Side-chain changes in a minibinder against an RloB-like protein

The target is an RloB-like protein from the FCB group, possibly just one domain of it: MSMAKQRLESPRRKMKPVFLVFCEGETEETYLDHLKQAYRSPIKIIPKVEGGDISQRLIDARRRELKISKNDKVLVFLMYDMDVPEVNARLERCRAFKLLSNPSIELWFLLHGKGCVSNITTDEAFDELVKLENCWNEYEKAALTETQKSYLWNNRLAAVERARKLQKFCNPSSGVYNLILALEKSIR

The starting binder has 63 residues: MEALRAKAEQEYAAVKADRLEENPDFAVEEFMFFYADQYPASEKEKRAELRKVIREVVAEKRQ

A model of the two together, with the target as the first chain:
């Protein structure tokens, strides 16, 4: 329904705002869907399976397919883990805001409940997350329970404060807090 | 236009310098996304002028 309305909109009338978010995996997609519902925000999610390998060419192609012009009201984000150097180089070349988590998005979830300043592997971040609170004990990739979503919602600003103190792109870090800041600004 | 320049200076005073250094073109587009509604897409010259103004502010803040 919302996709059809976007395709039918005249460029000469009101432009629909769009947060266009390319993401690496199903966990990011599930998280983005949570944010879309919680903020009631016009997030368009482009998962890796549908979009292929990230590149400026892919971003431009998807904008064309969605009939999104340079003059439309669009912000483009890339939500990716920083565990593959080849992908990191490709992301750097893109004209989009990087929401990169080092080592992974589980670090971003962990920051909702506690700080992290020491180097941490993807597996360690997962293990720390499952021990964070009772609602995280049964955390599984690509799946967020309603209780876990409520936890992320209630603690999102605390996560922003913890993440912004970390050195960008280093382990540990997450740039995902920048999407939260944009979404908070958009609901005013 | 002067009010929007002042808004940009306010916004980028609060944004950490590393965000501006990472992608200054994105900073311009983010500002346009949130604050340029008074210049709809049909006002291409005004939007281009605004982008130029914002780019100047971003360049000043990167120093």
């Amino acid at each position: 329904m919302s996709m059809a309305k976007q395709r039918l909109e005249s460029p000469r009338r009101k432009m629909k705002p769009v947060f266009l978010v390319f993401c690496e995996g199903e966990t990011e997609e599930t998280y983005l869907d949570h944010l879309k519902q919680a903020y009631r925000s016009p997030i368009k999610i482009i998962p890796k399976v549908e979009g292929g390998d990230i590149s400026q060419r892919l971003i431009d192609a998807r904008r064309r397919e969605l009939k999104i012009s340079k003059n439309d009201k669009v912000l483009v984000f890339l939500m990716y883990d920083m565990d593959v150097p080849e992908v990191n180089a490709r992301l750097e070349r893109c004209r989009a805001f990087k929401l990169l988590s080092n080592p992974s998005i589980e670090l971003w979830f962990l920051l909702h409940g506690k700080g992290c300043v020491s180097n941490i592997t993807t597996d360690e971040a997962f293990d720390e997350l499952v021990k964070l609170e009772n609602c995280w004990n049964e955390y599984e990739k690509a799946a967020l329970t309603e209780t876990q979503k409520s936890y992320l919602w209630n603690n999102r600003l605390a996560a922003v404060e913890r993440a912004r103190k970390l050195q960008k792109f280093c382990n540990p870090s997450s740039g995902v807090y920048n999407l939260i800041l944009a979404l908070e600004k958009s609901i005013r | 236009m002067e009010a929007l320049r002042a808004k940009a200076e306010q916004e980028y005073a609060a944004v950490k310098a590393d965000r501006l250094e990472e992608n200054p073109d994105f900073a311009v587009e983010e500002f346009m996304f949130f604050y340029a509604d008074q210049y709809p897409a049909s006002e291409k010259e005004k939007r281009a002028e605004l982008r130029k103004v914002i780019r100047e502010v971003v360049a000043e803040k990167r120093q």

The site combines nonpolar side chains with several lysines. From the binder's third helix, F26 lies on target L75, F77 and F97, while F33 covers target P17, F19 and K73 through L75. Binder F34 rests on a target helix at A182, K185 and S186. Binder E11, E22 and D37 form salt bridges with target K185, K168 and K73, respectively.

Nothing here is measured: structures and binding effects alike are computed predictions. Each candidate is made from the running best and compared with it, beginning with the starting binder.

1. Introducing E22W into the binder sharply lowers its predicted affinity. E22, in helix 2, pairs with target K168, and tryptophan swaps that charge for a bulky ring. The variant has no reliable pose, so blaming the missing salt bridge is only an inference.

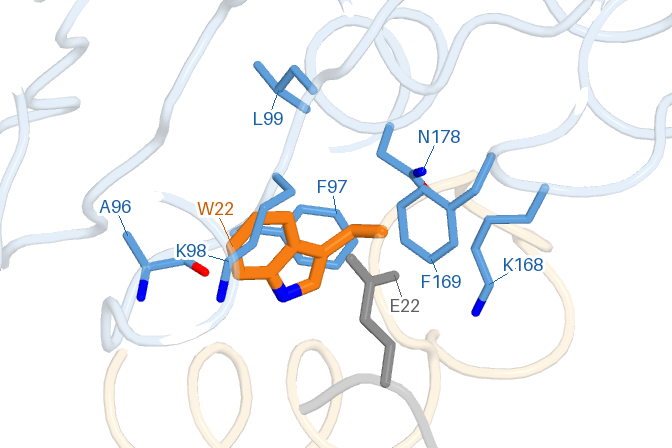
E22W overlaid on the earlier pose near target F97 and K168, with the old side chain gray, the new one orange and target residues blue. Here and below, any dashes link polar atoms that lie close in one sampled model; the text follows the consensus of the predictions, so the two can differ.

2. The R19V and E22W variant shows reduced predicted binding. R19, also in helix 2, lies against target F97, which a short valine may not reach. The loss is milder than with E22W alone, but without a trustworthy pose I can't say why.

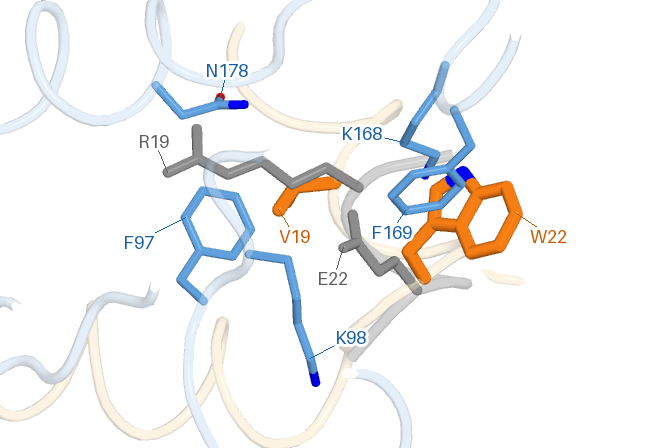
R19V and E22W overlaid on the earlier pose near target F97, K168 and N178.

3. With E22W and E29D, the modelled interaction loses a lot of strength. Besides removing the charge facing target K168, this shortens a helix 3 residue that only grazes target L75. The model again fails to place the binder convincingly.

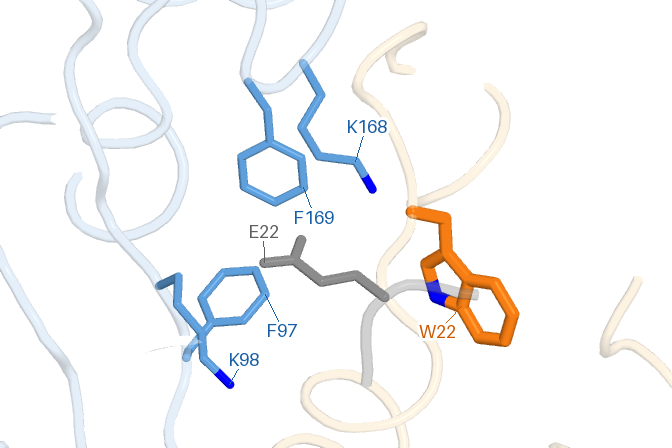
E22W overlaid on the earlier pose near target F97 and K168.

4. Introducing E29D alone lowers predicted affinity and leaves the pose uncertain. A faint contact with target L75 hardly explains that. Aspartate keeps the charge but suits helices less well than glutamate, which may matter here.

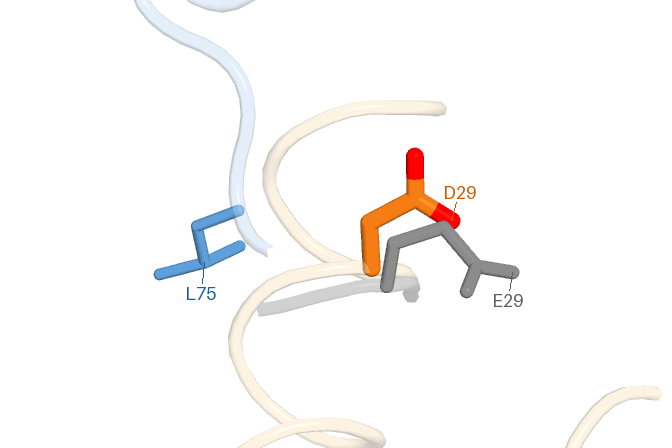
E29D overlaid on the earlier pose beside target L75.

5. The F26W and A41L variant shows essentially unchanged predicted binding. The pose shifts, but W26 covers the same target L75, F77 and F97, suggesting room for a larger aromatic. Binder loop residue 41 loses its contacts with target M15 and N71. Neither change is kept.

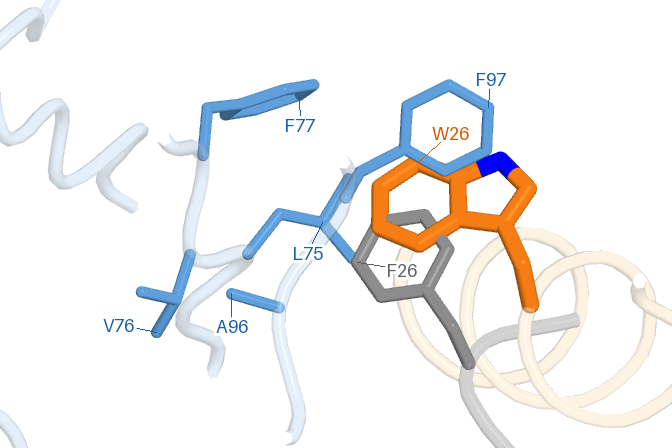
F26W with target L75, F77 and F97.

6. With E11K and E22Q, the computed interaction is far weaker. Helix 1's E11 pairs with target K185, so lysine there would face a like charge, while glutamine cannot preserve the salt bridge to target K168. No dependable pose emerges, and either change could be responsible.

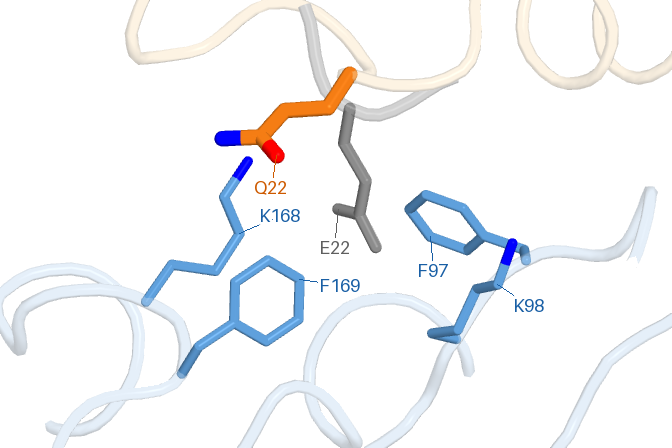
E22Q overlaid on the earlier pose near target F97 and K168.

7. Introducing D18E and F26I greatly lowers predicted affinity. D18, in helix 2, just brushes target K168, whereas F26 spans three nonpolar target residues. Isoleucine may cover them less well than a ring, though the paired changes and unresolved pose leave that open.

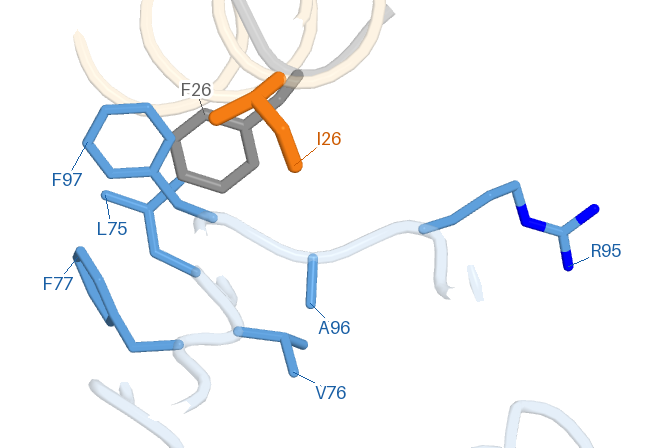
F26I overlaid on the earlier pose near target L75, F77 and F97.

8. The K16L variant shows much poorer predicted binding, with no reliable pose. K16 sits in a binder loop and has no lasting target contact, so the contacts don't explain this one.

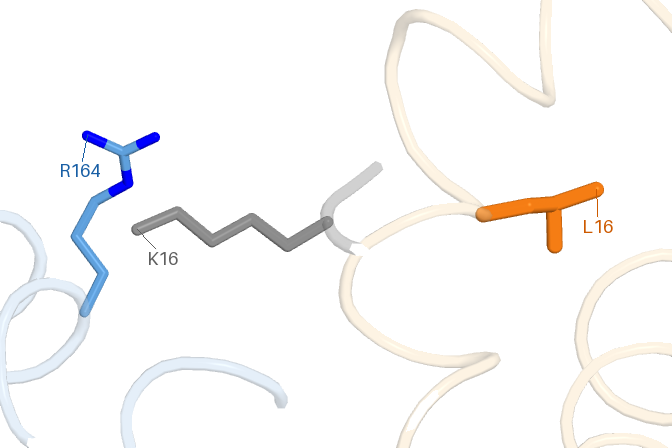
K16L overlaid on the earlier pose near target R164.

9. With R19V alone, the modelled interaction weakens severely. Valine removes both the charge and the long chain that reaches target F97. Losing that reach may be the cost, but the binder's placement is too uncertain to tell.

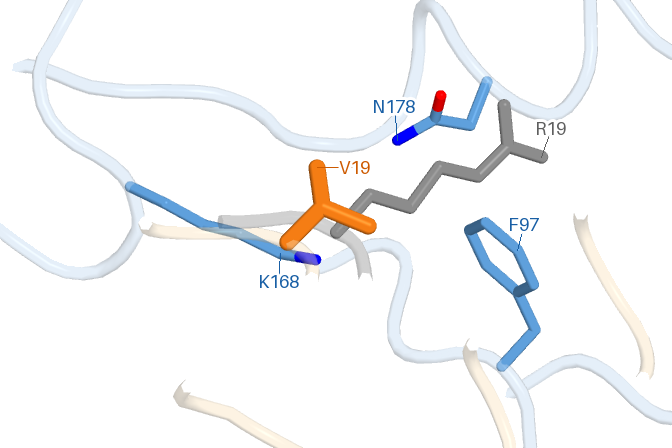
R19V with target F97, K168 and N178.

10. Introducing R19K and E30D markedly lowers predicted affinity. Both charges survive, but the side chains lying on target F97 and L75, respectively, get shorter. The pose is unreliable, and retaining charge is apparently not enough.

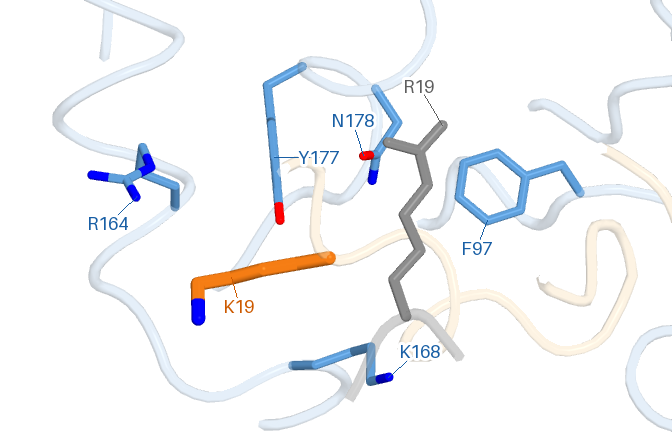
R19K overlaid on the earlier pose near target F97, R164 and K168.

11. The F26P and R51L variant shows greatly reduced predicted binding, without a credible pose. Proline removes the ring on target L75, F77 and F97 and can disrupt a helix. That makes it the likelier culprit, since helix 4's R51 only skims target K70, but neither change is tested alone.

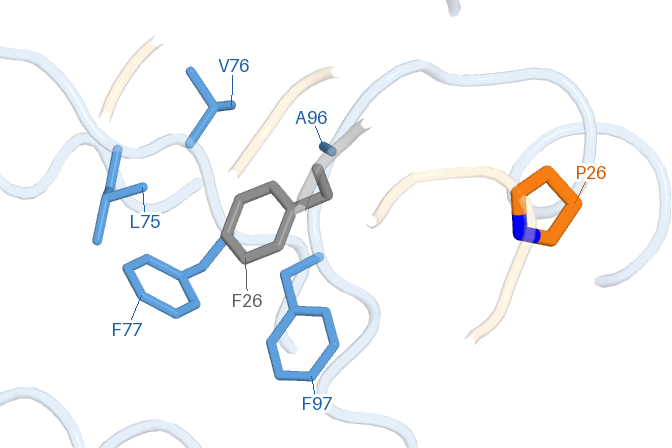
F26P overlaid on the earlier pose near target L75, F77 and F97.

12. With E30K and R47K, the computed interaction is much weaker. E30, in helix 3, rests on target L75, and reversing its charge may be unwelcome at a lysine-rich site. R47, in helix 4, has only a glancing contact with target N71. There is no firm pose to distinguish their effects.

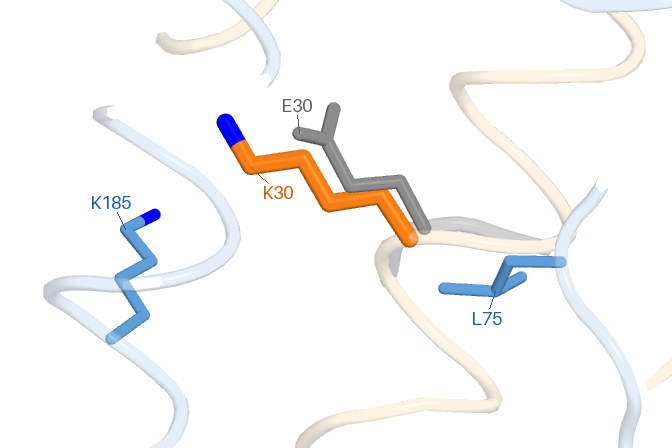
E30K with target L75 and K185.

13. Introducing R19V and E30L raises predicted affinity, and this becomes the running best. The binder shifts: V19 lies against target R164 instead of F97, and L30 meets target A182 instead of L75, a natural nonpolar pairing. Binder K16 now contacts target R164, and binder D18 forms a salt bridge with it. Binder F26 trades target L75 for N178. Since R19V alone does badly, the gain seems to need L30, though E30L is never tested by itself.

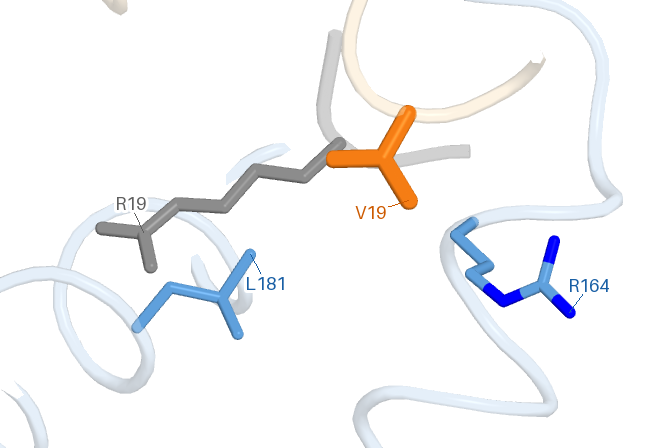
R19V near target R164 and L181, with the old binder laid onto the new pose.

14. The L30E and Y35F variant shows far poorer predicted binding, and the pose becomes uncertain. Glutamate returns a charge to the position facing target A182. Phenylalanine removes the hydroxyl from Y35, a helix 3 residue now hydrogen-bonded to target K185. Either loss could matter.

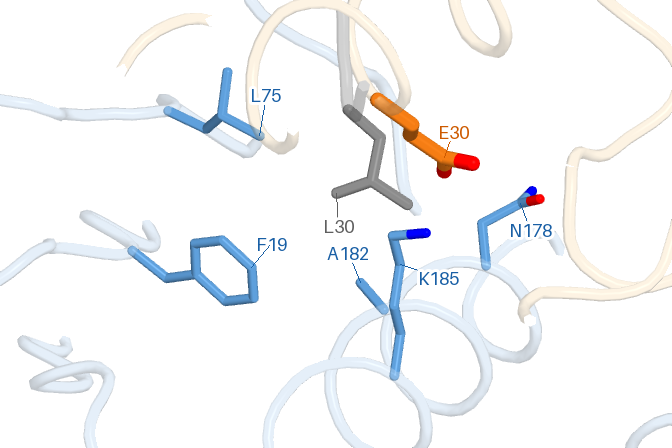
L30E overlaid on the earlier pose near target L75, A182 and K185.

15. With E22W and R47K, the modelled interaction gains strength, and both are carried forward. In the shifted pose, E22 has hydrogen bonds to target K168 but no salt bridge. W22 keeps a backbone hydrogen bond there and spreads across target Q167, K168, S174, G175 and Y177. Binder V19 adds target Y177 and L181. Position 47 makes no steady contact either way, so the ring is the likelier contributor. Compared with candidate 1, it probably has less to lose and more surface to cover.

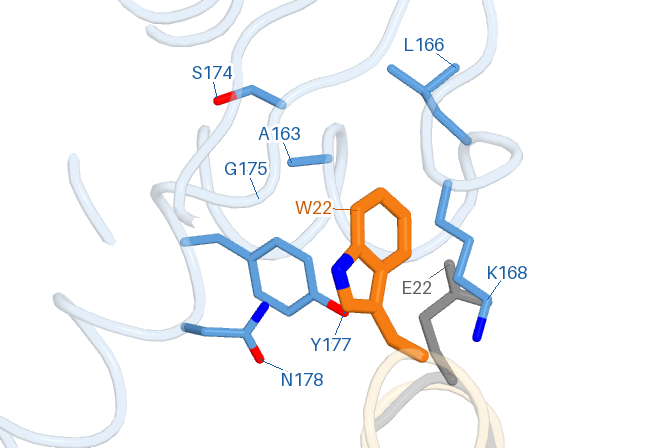
E22W with target K168, S174, G175 and Y177.

16. Introducing E29D now lowers predicted affinity steeply. E29 lies on target F97 in the running best, whereas the shorter aspartate only grazes target L75. The pose moves, and binder K16 and V19 leave target R164. Together with candidate 4, this suggests glutamate's length or helix preference matters.

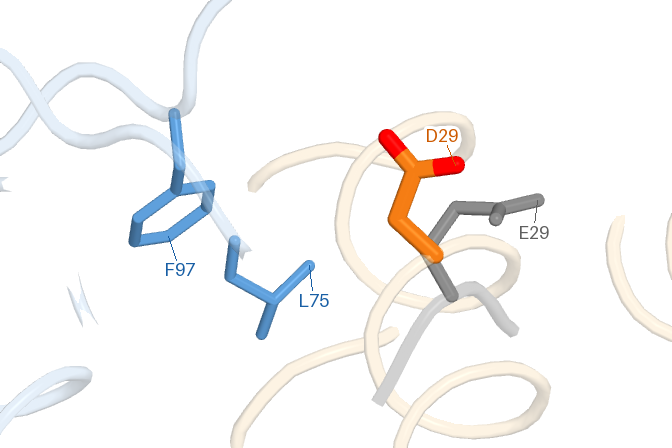
E29D with target L75 and F97.

17. The V19A and W22I variant shows sharply reduced predicted binding. A19 loses valine's contacts with target R164, Y177 and L181, and I22 reaches only target K168 and F169. As the pose shifts, binder K16 leaves target R164 and binder Y35 loses its hydrogen bond to target K185. The smaller side chains probably underfill this patch, though their shares can't be separated.

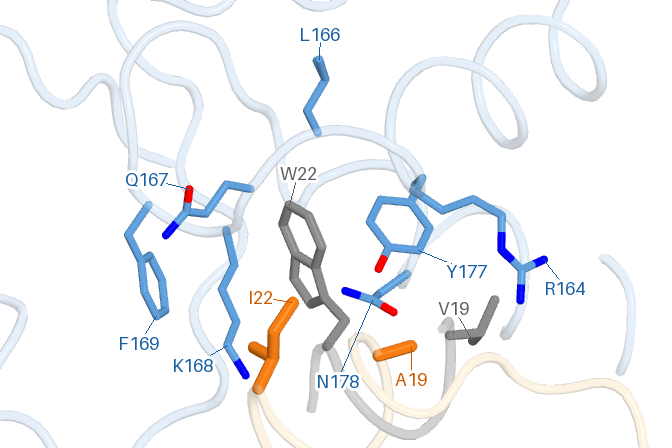
V19A and W22I with target R164, K168, F169 and Y177.

18. With K46L, the modelled interaction gains a great deal of strength, and the change is kept. This helix 4 position has no steady target contact before or after. Binder V19 even loses target R164 and Y177, and binder F26 loses target N178. The contacts don't explain the gain; leucine might stabilize the binder's own fold.

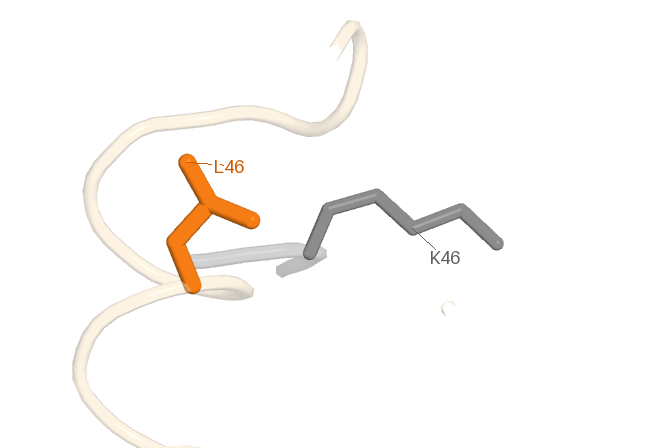
K46L with the old binder laid onto the new pose and no target residue close enough to draw.

The best design overall is candidate 18, carrying R19V, E22W, E30L, K46L and R47K. It has a confidently modelled interface and is predicted to bind far better than the start: MEALRAKAEQEYAAVKADVLEWNPDFAVELFMFFYADQYPASEKELKAELRKVIREVVAEKRQ

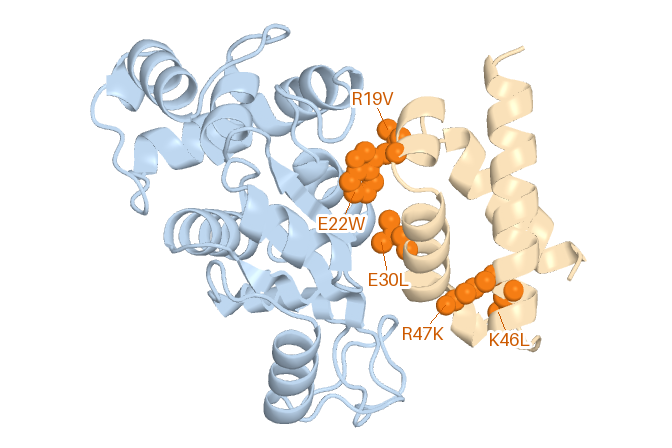
The final complex, with the target pale blue, the binder pale orange and side chains that differ from the start as orange spheres.

For this target, the predictions favor an aromatic-rich third helix. Binder F26 covers target F77 and F97, F33 covers the patch around target F19, I43 and L75, and F34 meets target I43, K185 and S186. The last two are never varied, so their importance is inferred from contacts. The predictions also favor nonpolar binder residues at 30 against target A182 and at 19 against target L181. With those present, they favor a large ring at 22 against target K168, G175 and N178. Away from the interface, leucine is preferred to lysine at binder position 46.

Around that core, the favored design pairs binder E11, D18 and D37 with target K185, R164 and K73. It also keeps binder Y35 hydrogen-bonded to target K185 and binder E29 on target F97. The predictions argue against aspartate at 29 and, less directly, against a nonaromatic residue at 26, a charge at 30, or shrinking V19 and W22 together. They also caution against using R19V or E22W in isolation, since both appear in improved designs only alongside L30 and the shifted pose.